# Study questions: a minibinder against the spermatogenesis-associated protein 20-like TRX domain-containing protein

The target is the spermatogenesis-associated protein 20-like TRX domain-containing protein, and the binder is a small helical protein.

Target sequence: MASAAGGGENPKHTNRLAKEQRVDWYPWGQEAFEEARARDKPIFLSVGYSTCHWCHVMERESFEDEEAARLLNEHFVSIKVDREERPDVDRVYMTYVQALTGGGGWPMSVFLTPQLQPIMGTTYLPPKARDDGGPSYQDLPGRPSFSTVLRRITNIWQTRRDDLVQQVWLCWEGRGHGGCLFSSQGAGL
Starting binder, the first template: HELSIEELEELAREARRLVNELYEEFVRKLRRGEFKSEDEIEDARFLIEIARGILKFIKNKKRARQ

Modelled complex:
Amino acid sequence: MASAAGGGENPKHTNRLAKEQRVDWYPWGQEAFEEARARDKPIFLSVGYSTCHWCHVMERESFEDEEAARLLNEHFVSIKVDREERPDVDRVYMTYVQALTGGGGWPMSVFLTPQLQPIMGTTYLPPKARDDGGPSYQDLPGRPSFSTVLRRITNIWQTRRDDLVQQVWLCWEGRGHGGCLFSSQGAGL
Amino acid sequence: HELSIEELEELAREARRLVNELYEEFVRKLRRGEFKSEDEIEDARFLIEIARGILKFIKNKKRARQ
């Protein structure tokens, strides 16, 4: 075995890297939020845990896919959360997903504004529309793939931002009534 | 604090108004042939579905409070 050093420096890691592009993951924290605001990018939040079967499938099939990784790195700030390390973040956004879809589970995929407000969310999304009956984004026409969802949100963010932000902001924190439908405070405390 | 039922009802009305406005714009552009591609049509549909999701979330939150 070669040296454990180097950034893929673990010999097994170095010898097993076949992928050319990887998602630039941030942890949940101010650095990610500030990057999203400064670059005016939506956030992609993925919540899972280490022994989750579908989380590993999504890692291999979507996050290690060159096109999906390129889209995420170019147009989003991507945050990966382990629910065991941050149960507060998991709880806040799973509550949203459960209310939206009627079900829950991991991996959870949620798209956020830079102010941490959900644009949309679901559980597992395949890299392509699945023919085998696997999970897909519920209530969307055509049952889009992960890459399709990324492209749609990117286009809307670039061309219809005010419409989207108006929809999302109206219902979340700090507007109109002194309360909100969703508070990201639980996720930071 | 949590929103009151009355506040949730007001937010649902606002969300429904926005869904309706997006839908009417979509239909108008479709009838006039103003979309430049199938992708643009699908982007517009996706924006409506995002808005419908927000409305659905508000309604479900209201139902849970009752």

Every structure and outcome below is computed, not measured: the effect of each mutation is read from how a structure prediction model rates the interface.

1. The first candidate carries p.Glu10Asp/p.Ala15Ser/p.Leu22Pro/p.Ile54Met. In the template, binder Glu10 (helix 1) hydrogen-bonds to target His177, Ala15 and Leu22 (helix 1) make only light contact, and Ile54 (helix 2) packs against target Gln167, Val168 and Cys171. Is this set expected to increase the affinity of the binder for the target?
Prediction: No; a large decrease is expected. The model finds no dependable placement, so there are no new contacts to read. Proline fits poorly inside a helix, which may contribute, but the mutations are not separated. The template stays.

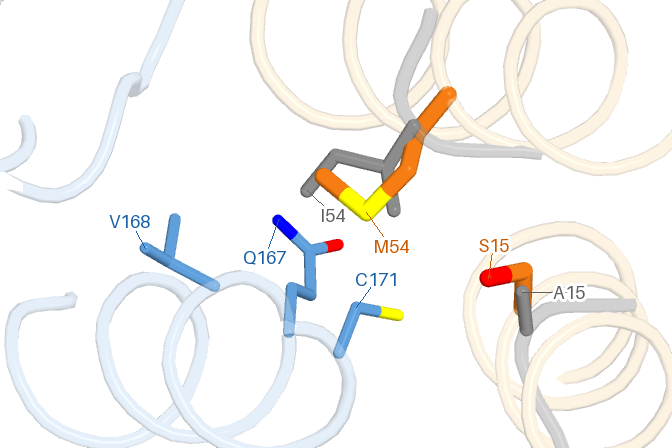
p.Ile54Met and p.Ala15Ser laid onto the earlier pose, old side chains gray, new ones orange, and target Gln167, Val168 and Cys171 blue. In every panel, a dashed line is a polar contact in that particular model; the text goes by what most predictions agree on, which may be fewer bonds.

2. The next candidate carries p.Leu11Ser/p.Glu14Val/p.Leu18Tyr/p.Leu47Val. Binder Leu11, Glu14 and Leu18 (helix 1) pack on target Leu181, Leu170 and Gln167 respectively. Leu47 (helix 2) packs on target Ile156, Arg160, Leu164 and Gln167. Does this set undermine what the template already does well against the target?
Prediction: Yes, it undermines it. Tyr18 gains a hydrogen bond to target Asp163, but Val47 keeps only Ile156 and Ser11 loses Leu181. The binder also shifts, and Ile50 no longer packs on target Leu164. The smaller Val47 probably fills less of the greasy surface, though the set is not resolved. The template stays.

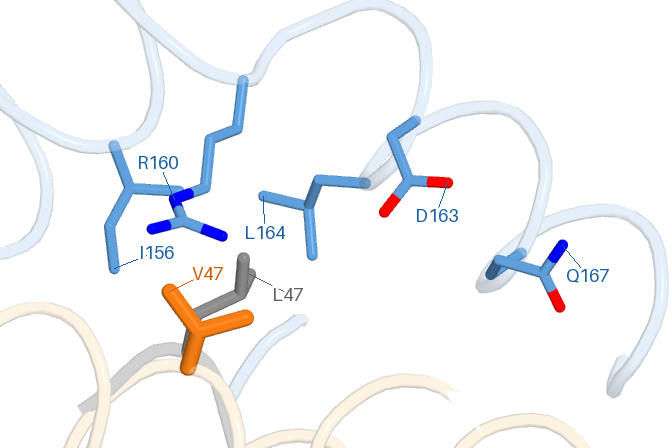
p.Leu47Val, with target Ile156, Arg160, Asp163, Leu164 and Gln167.

3. This candidate has one mutation, p.Leu22Tyr, in helix 1. Leu22 lightly touches target Arg160 and Gln167. Does the change bring about stronger binding than that of the template?
Prediction: No; binding is expected to match the template. Tyr22 still makes only light contact, now reaching target Asp163 as well, while binder His1 gains a hydrogen bond to the backbone of target Gly178. The larger aromatic ring seems to be tolerated here without being put to much use. The template stays.

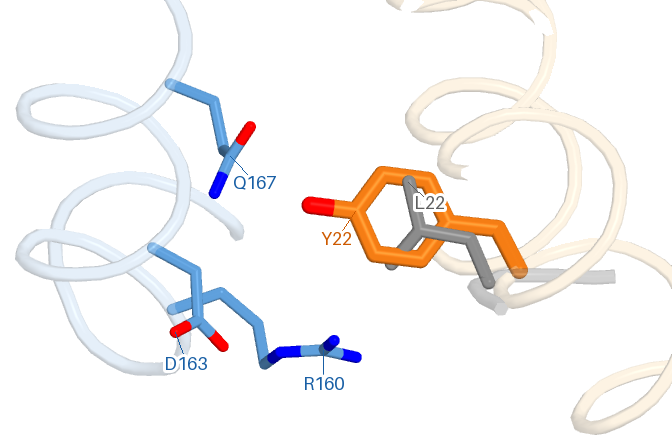
p.Leu22Tyr, with target Arg160, Asp163 and Gln167.

4. Again there is a single mutation, p.Ala51Asn, in helix 2. Ala51 lightly touches target Gln167. Is it expected to increase the affinity of the binder for the target?
Prediction: Yes, an increase is expected. The Asn51 side chain hydrogen-bonds to the backbone of target Asp163, and after a shift binder Leu22 and Leu47 both pack on Asp163. Some packing by binder Glu42 and Asp43 is given up. The likely gain is a polar side chain where alanine had none to offer. This candidate becomes the template.

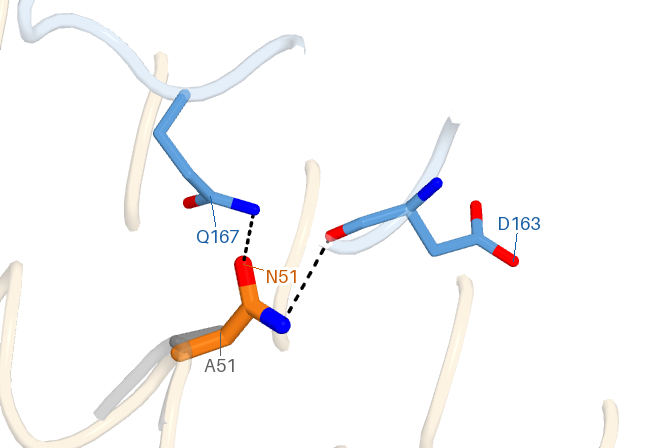
p.Ala51Asn, with target Asp163 and Gln167.

5. In the new template, binder Glu10 (helix 1) only brushes target His177. Does p.Glu10Pro undermine what the template already does well against the target?
Prediction: Yes, it undermines it. Pro10 makes no steady contact, but so little was there before that lost contact hardly explains the drop. The likelier cause is strain on helix 1, since proline cannot make the usual backbone hydrogen bond within a helix. The template stays.

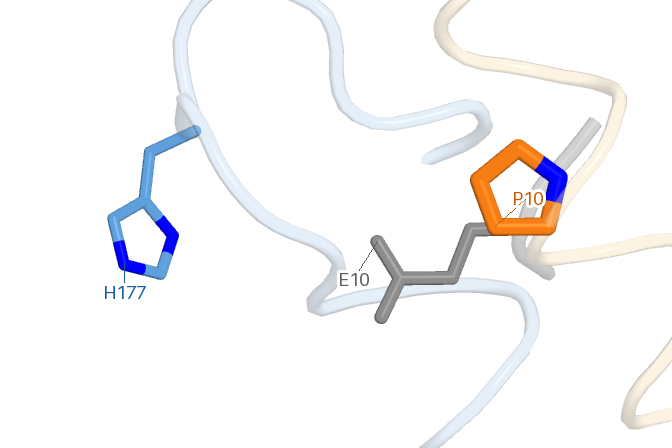
p.Glu10Pro, with target His177.

6. The candidate is p.Glu7Ala/p.Leu8Ile/p.Asp43Glu/p.Gly53Ala. Glu7 and Leu8 (helix 1) and Gly53 (helix 2) touch the target lightly, at His177 and Gly178, Leu181, and Leu100 in turn. Asp43 (helix 2) hydrogen-bonds to target Asn155. Does this set bring about stronger binding than that of the template?
Prediction: No; binding is expected to match the template, but in a different pose. Glu43 now hydrogen-bonds to the backbone of target Gln30, and Ala53 packs on target Trp172, while positions 7 and 8 lose steady contact. The contacts do not show why the two poses rate alike. The template stays.

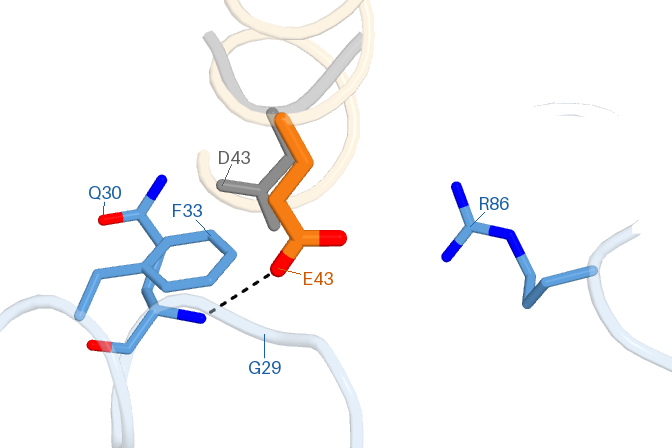
p.Asp43Glu, the old binder laid onto the new pose, with target Gly29, Gln30, Phe33 and Arg86.

7. The candidate carries p.Leu3Met/p.Glu14Phe/p.Glu49Arg. Leu3 (N-terminal loop) packs on target Gly179, Cys180 and Leu181, Glu14 (helix 1) grazes Val168, and Glu49 (helix 2) packs on Pro141. Is this set expected to increase the affinity of the binder for the target?
Prediction: No; a large decrease is expected. The predicted complex loses its definition, leaving no contacts to compare. Arg49 reverses a charge and Phe14 replaces a charge with a bulky ring; either could be disruptive, but nothing here tells them apart. The template stays.

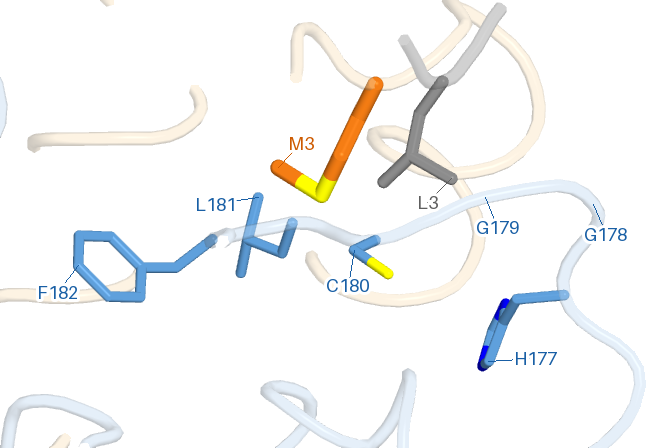
p.Leu3Met laid onto the earlier pose, with target His177, Gly178, Gly179, Cys180, Leu181 and Phe182.

8. The candidate carries p.Leu11Phe/p.Leu22Ile/p.Glu25Ala/p.Ile54Thr. In helix 1, Leu11 packs on target Val168 and Leu181, Leu22 packs on Asp163, and Glu25 forms a salt bridge with Arg160. In helix 2, Ile54 packs on Gln167, Val168 and Trp169. Does this set undermine what the template already does well against the target?
Prediction: Yes, it undermines it severely, and no trustworthy pose remains. Ala25 cannot answer the positive charge of target Arg160, a plausible part of the loss that this set cannot isolate. The template stays.

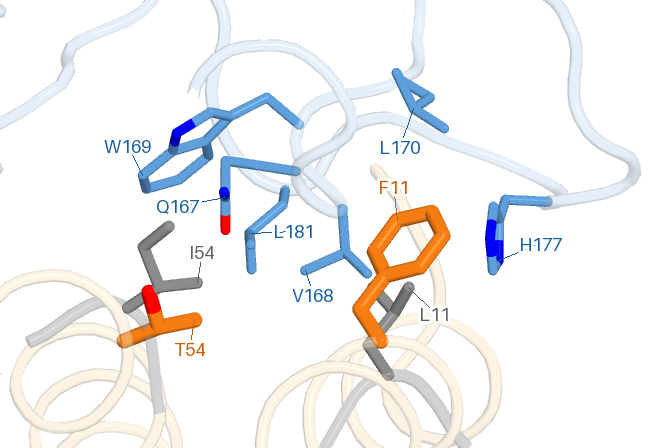
p.Leu11Phe and p.Ile54Thr laid onto the earlier pose, with target Gln167, Val168, Trp169, Leu170, His177 and Leu181.

9. The candidate carries p.Leu3Tyr/p.Glu49Leu/p.Ile50Thr/p.Phe57Met. Leu3 packs on target Gly179, Cys180 and Leu181, and Glu49 on Pro141. Also in helix 2, Ile50 packs on Ile119 and Leu164, and Phe57 on Tyr96, Ala99, Leu100, Trp169 and Leu181. Does this set bring about stronger binding than that of the template?
Prediction: No, binding is expected to weaken greatly, with no reliable placement. Thr50 is more polar than isoleucine and Met57 lacks an aromatic ring, so both may suit their greasy surroundings less well, though neither is tested alone. The template stays.

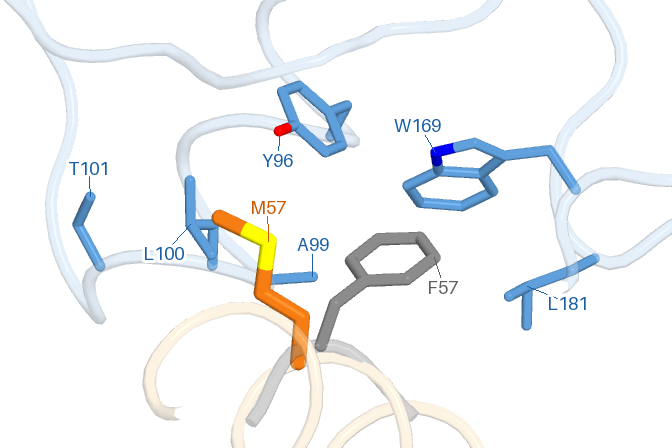
p.Phe57Met laid onto the earlier pose, with target Tyr96, Ala99, Leu100, Thr101, Trp169 and Leu181.

10. The candidate carries p.Glu49Gln/p.Asn51Tyr/p.Lys61Met, all in helix 2. Glu49 packs on target Pro141, Asn51 hydrogen-bonds to the backbone of Asp163, and Lys61 lightly touches Leu181. Is this set expected to increase the affinity of the binder for the target?
Prediction: No; a decrease is expected. Gln49 keeps Pro141, Tyr51 keeps its hydrogen bond and also packs on target Asp163 and Gln167, and Met61 packs on Leu181. Binder Leu22 does lose its packing on Asp163, but overall the contacts do not account for the drop. The template stays.

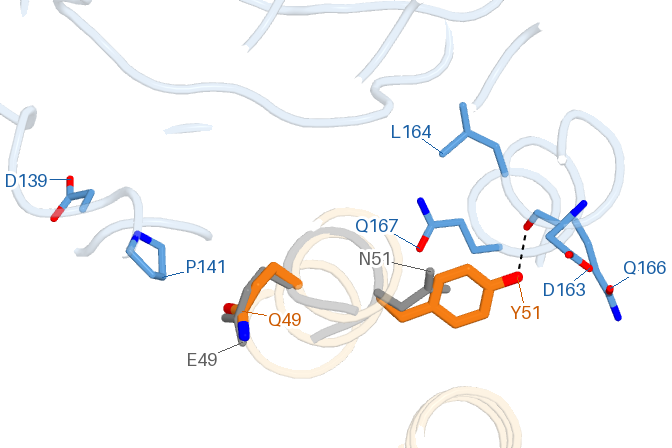
p.Asn51Tyr and p.Glu49Gln, with target Asp139, Pro141, Asp163, Leu164, Gln166 and Gln167.

11. The candidate carries p.His1Gly/p.Leu11Phe/p.Leu18Arg/p.Ile54Asn. His1 (loop) and Leu18 (helix 1) touch the target lightly, the latter at Gln166. Leu11 packs on target Val168 and Leu181, and Ile54 on Gln167, Val168 and Trp169. Does this set undermine what the template already does well against the target?
Prediction: No, it builds on it. Arg18 forms a salt bridge with target Asp163, Asn54 packs on Gln166, and Phe11 keeps Val168 but not Leu181. The pairing of opposite charges at Arg18 is a likely contributor, although the mutations arrive together. This candidate becomes the template.

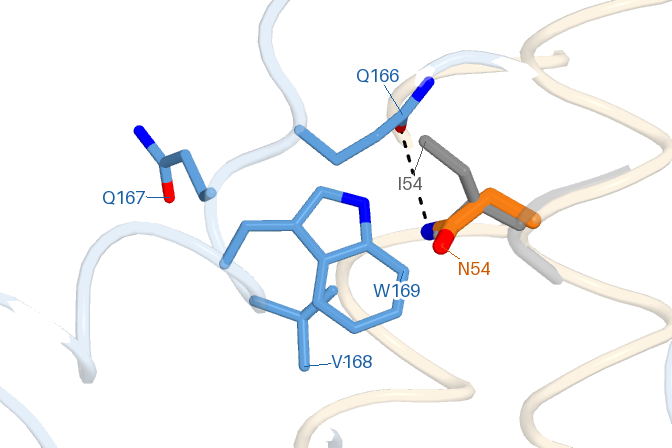
p.Ile54Asn, with target Gln166, Gln167, Val168 and Trp169.

12. The candidate carries p.Glu7Asn/p.Glu42Gly/p.Leu47Gln/p.Asn60Gly. Glu7 (helix 1) brushes target Gly178. In helix 2, Glu42 forms a salt bridge with Arg152, Leu47 packs on Ile156, Arg160, Asp163 and Leu164, and Asn60 hydrogen-bonds to the backbone of Ala99. Does this set bring about stronger binding than that of the template?
Prediction: No, binding is expected to weaken greatly, and the pose cannot be relied on. Glycine has no side chain with which to replace the interactions of Glu42 or Asn60, which may be part of the reason. The template stays.

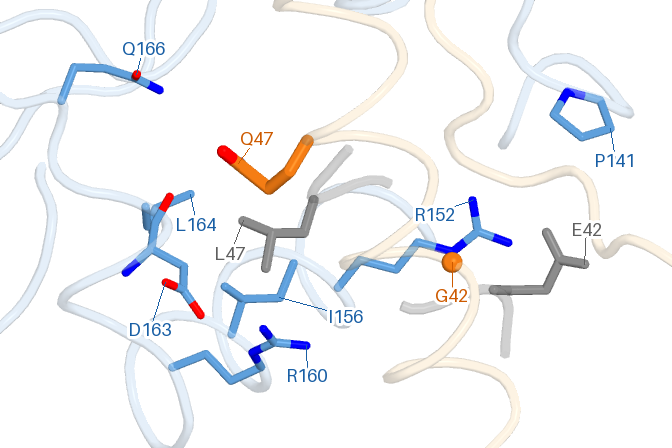
p.Leu47Gln and p.Glu42Gly laid onto the earlier pose, with target Pro141, Arg152, Ile156, Arg160, Asp163, Leu164 and Gln166.

13. A single mutation, p.Ile58Val, falls in helix 2, where Ile58 packs on target Leu181. Is it expected to increase the affinity of the binder for the target?
Prediction: No; a large decrease is expected, with no confident placement left. Valine is slightly smaller and may fill the space beside Leu181 less well, yet so mild a change does not clearly explain so large a fall. The template stays.

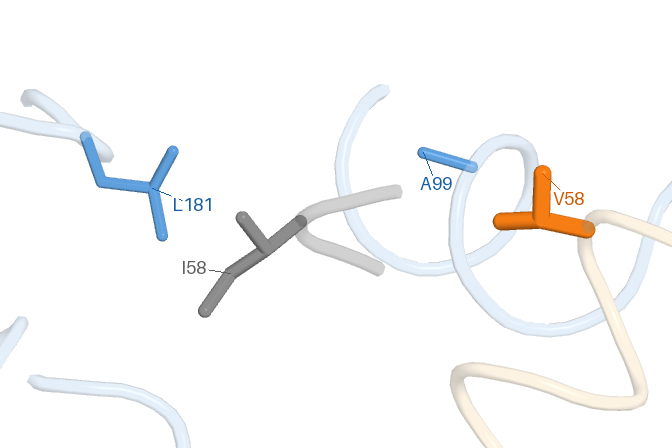
p.Ile58Val laid onto the earlier pose, with target Ala99 and Leu181.

14. The candidate carries p.Glu10Asp/p.Asn54Phe/p.Lys56Phe. Glu10 has no steady contact, Asn54 packs on target Gln166, and Lys56 (helix 2) packs on Leu100 and hydrogen-bonds to its backbone. Does this set undermine what the template already does well against the target?
Prediction: Yes, it undermines it. Phe54 packs on target Gln167 and Val168, but Phe56 merely grazes Ala99. The pose shifts, and Asn51 loses its hydrogen bond to Asp163, though binder Asp39 gains a salt bridge with Arg152. Phenylalanine's side chain cannot replace the hydrogen bond of Lys56, a probable cost. The template stays.

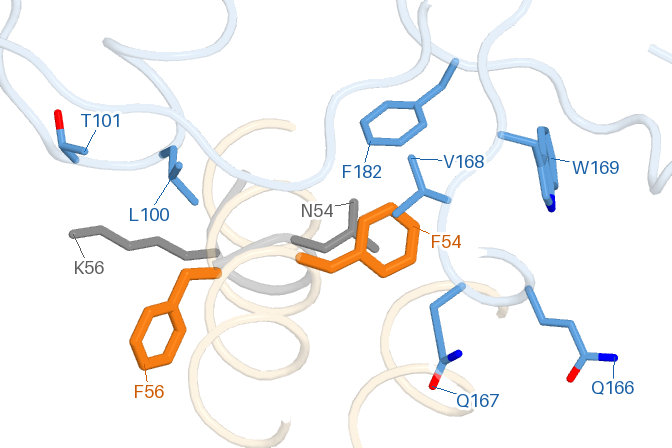
p.Asn54Phe and p.Lys56Phe, with target Leu100, Thr101, Gln166, Gln167, Val168, Trp169 and Phe182.

15. The candidate carries p.Val19Ala/p.Glu49Ala/p.Asn51Ala. Val19 (helix 1) and Glu49 have no steady contact, while Asn51 hydrogen-bonds to the backbone of target Asp163. Does this set bring about stronger binding than that of the template?
Prediction: Yes, stronger binding is expected. Ala49 packs on target Leu140, and Ala51 packs on Gln167 and hydrogen-bonds to it through its own backbone. As the pose shifts, Arg18 trades its salt bridge for a hydrogen bond to target Gln166, and Asp39 gains one with Arg152. Small, nonpolar Ala49 plausibly suits Leu140 better than a charge does. This candidate becomes the template.

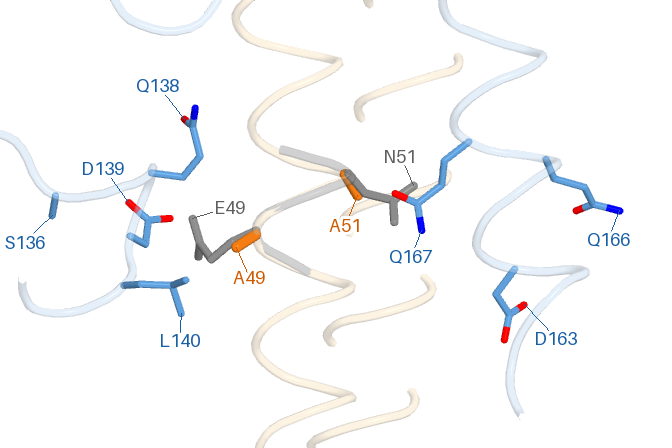
p.Asn51Ala and p.Glu49Ala, with target Ser136, Gln138, Asp139, Leu140, Asp163, Gln166 and Gln167.

16. The candidate carries p.Gly1His/p.Phe11Thr/p.Arg18Phe/p.Leu47Ala. Gly1 and Phe11 touch the target lightly, Arg18 hydrogen-bonds to Gln166, and Leu47 packs on Ile156, Arg160, Asp163 and Leu164. Is this set expected to increase the affinity of the binder for the target?
Prediction: No; a large decrease is expected. His1 packs on target His177, Thr11 on Leu170, and Phe18 on Asp163 and Gln167, but Ala47 retains only Ile156. Alanine is probably too small to cover what leucine covered, though the set leaves the blame shared. The template stays.

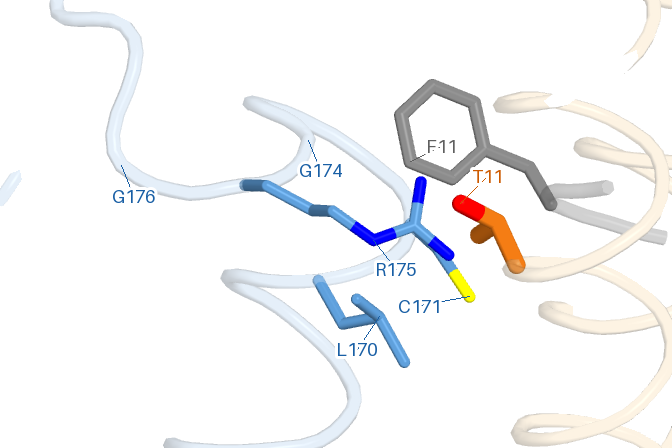
p.Phe11Thr, with target Leu170, Cys171, Gly174, Arg175 and Gly176.

The best design overall is the candidate from question 15, predicted to be far better than the starting binder.

Final binder: GELSIEELEEFAREARRRANELYEEFVRKLRRGEFKSEDEIEDARFLIAIARGNLKFIKNKKRARQ

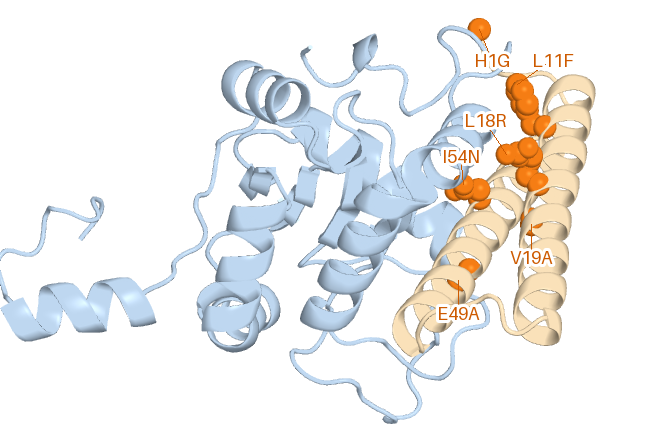
The whole final complex, target pale blue and binder pale orange, with side chains that differ from the start as orange spheres.

What this target wants from a binder, as far as the predictions go, is a greasy helix 2 edged with charge. Phe46, Leu47, Ile50 and Phe57 cover target surface that includes Ile156, Leu164, Ile119 and Trp172. Every set that altered Leu47 or replaced Ile50 or Phe57 rated worse, though never in isolation. Ile58 is the firmest case, because valine alone is costly.

Around that core, the predictions favor acidic side chains at 25, 39, 42 and 43, facing target Arg160, Arg152 and Asn155. They also favor side chains at 56 and 60 that can hydrogen-bond to the backbone of target Leu100 and Ala99. Arginine at 18 suits the polar patch of Asp163 and Gln166.

Some positions depend on context. Asparagine at 51 helps on its own early, yet alanine sits there in the best design. Position 54 ends as asparagine, and 49 as alanine, each through grouped mutations. Position 22 accepts tyrosine without gain.

The predictions advise against proline within helix 1, even where contact is slight, and they give reason for caution about trimming the greasy core or removing charges that face the target's arginines.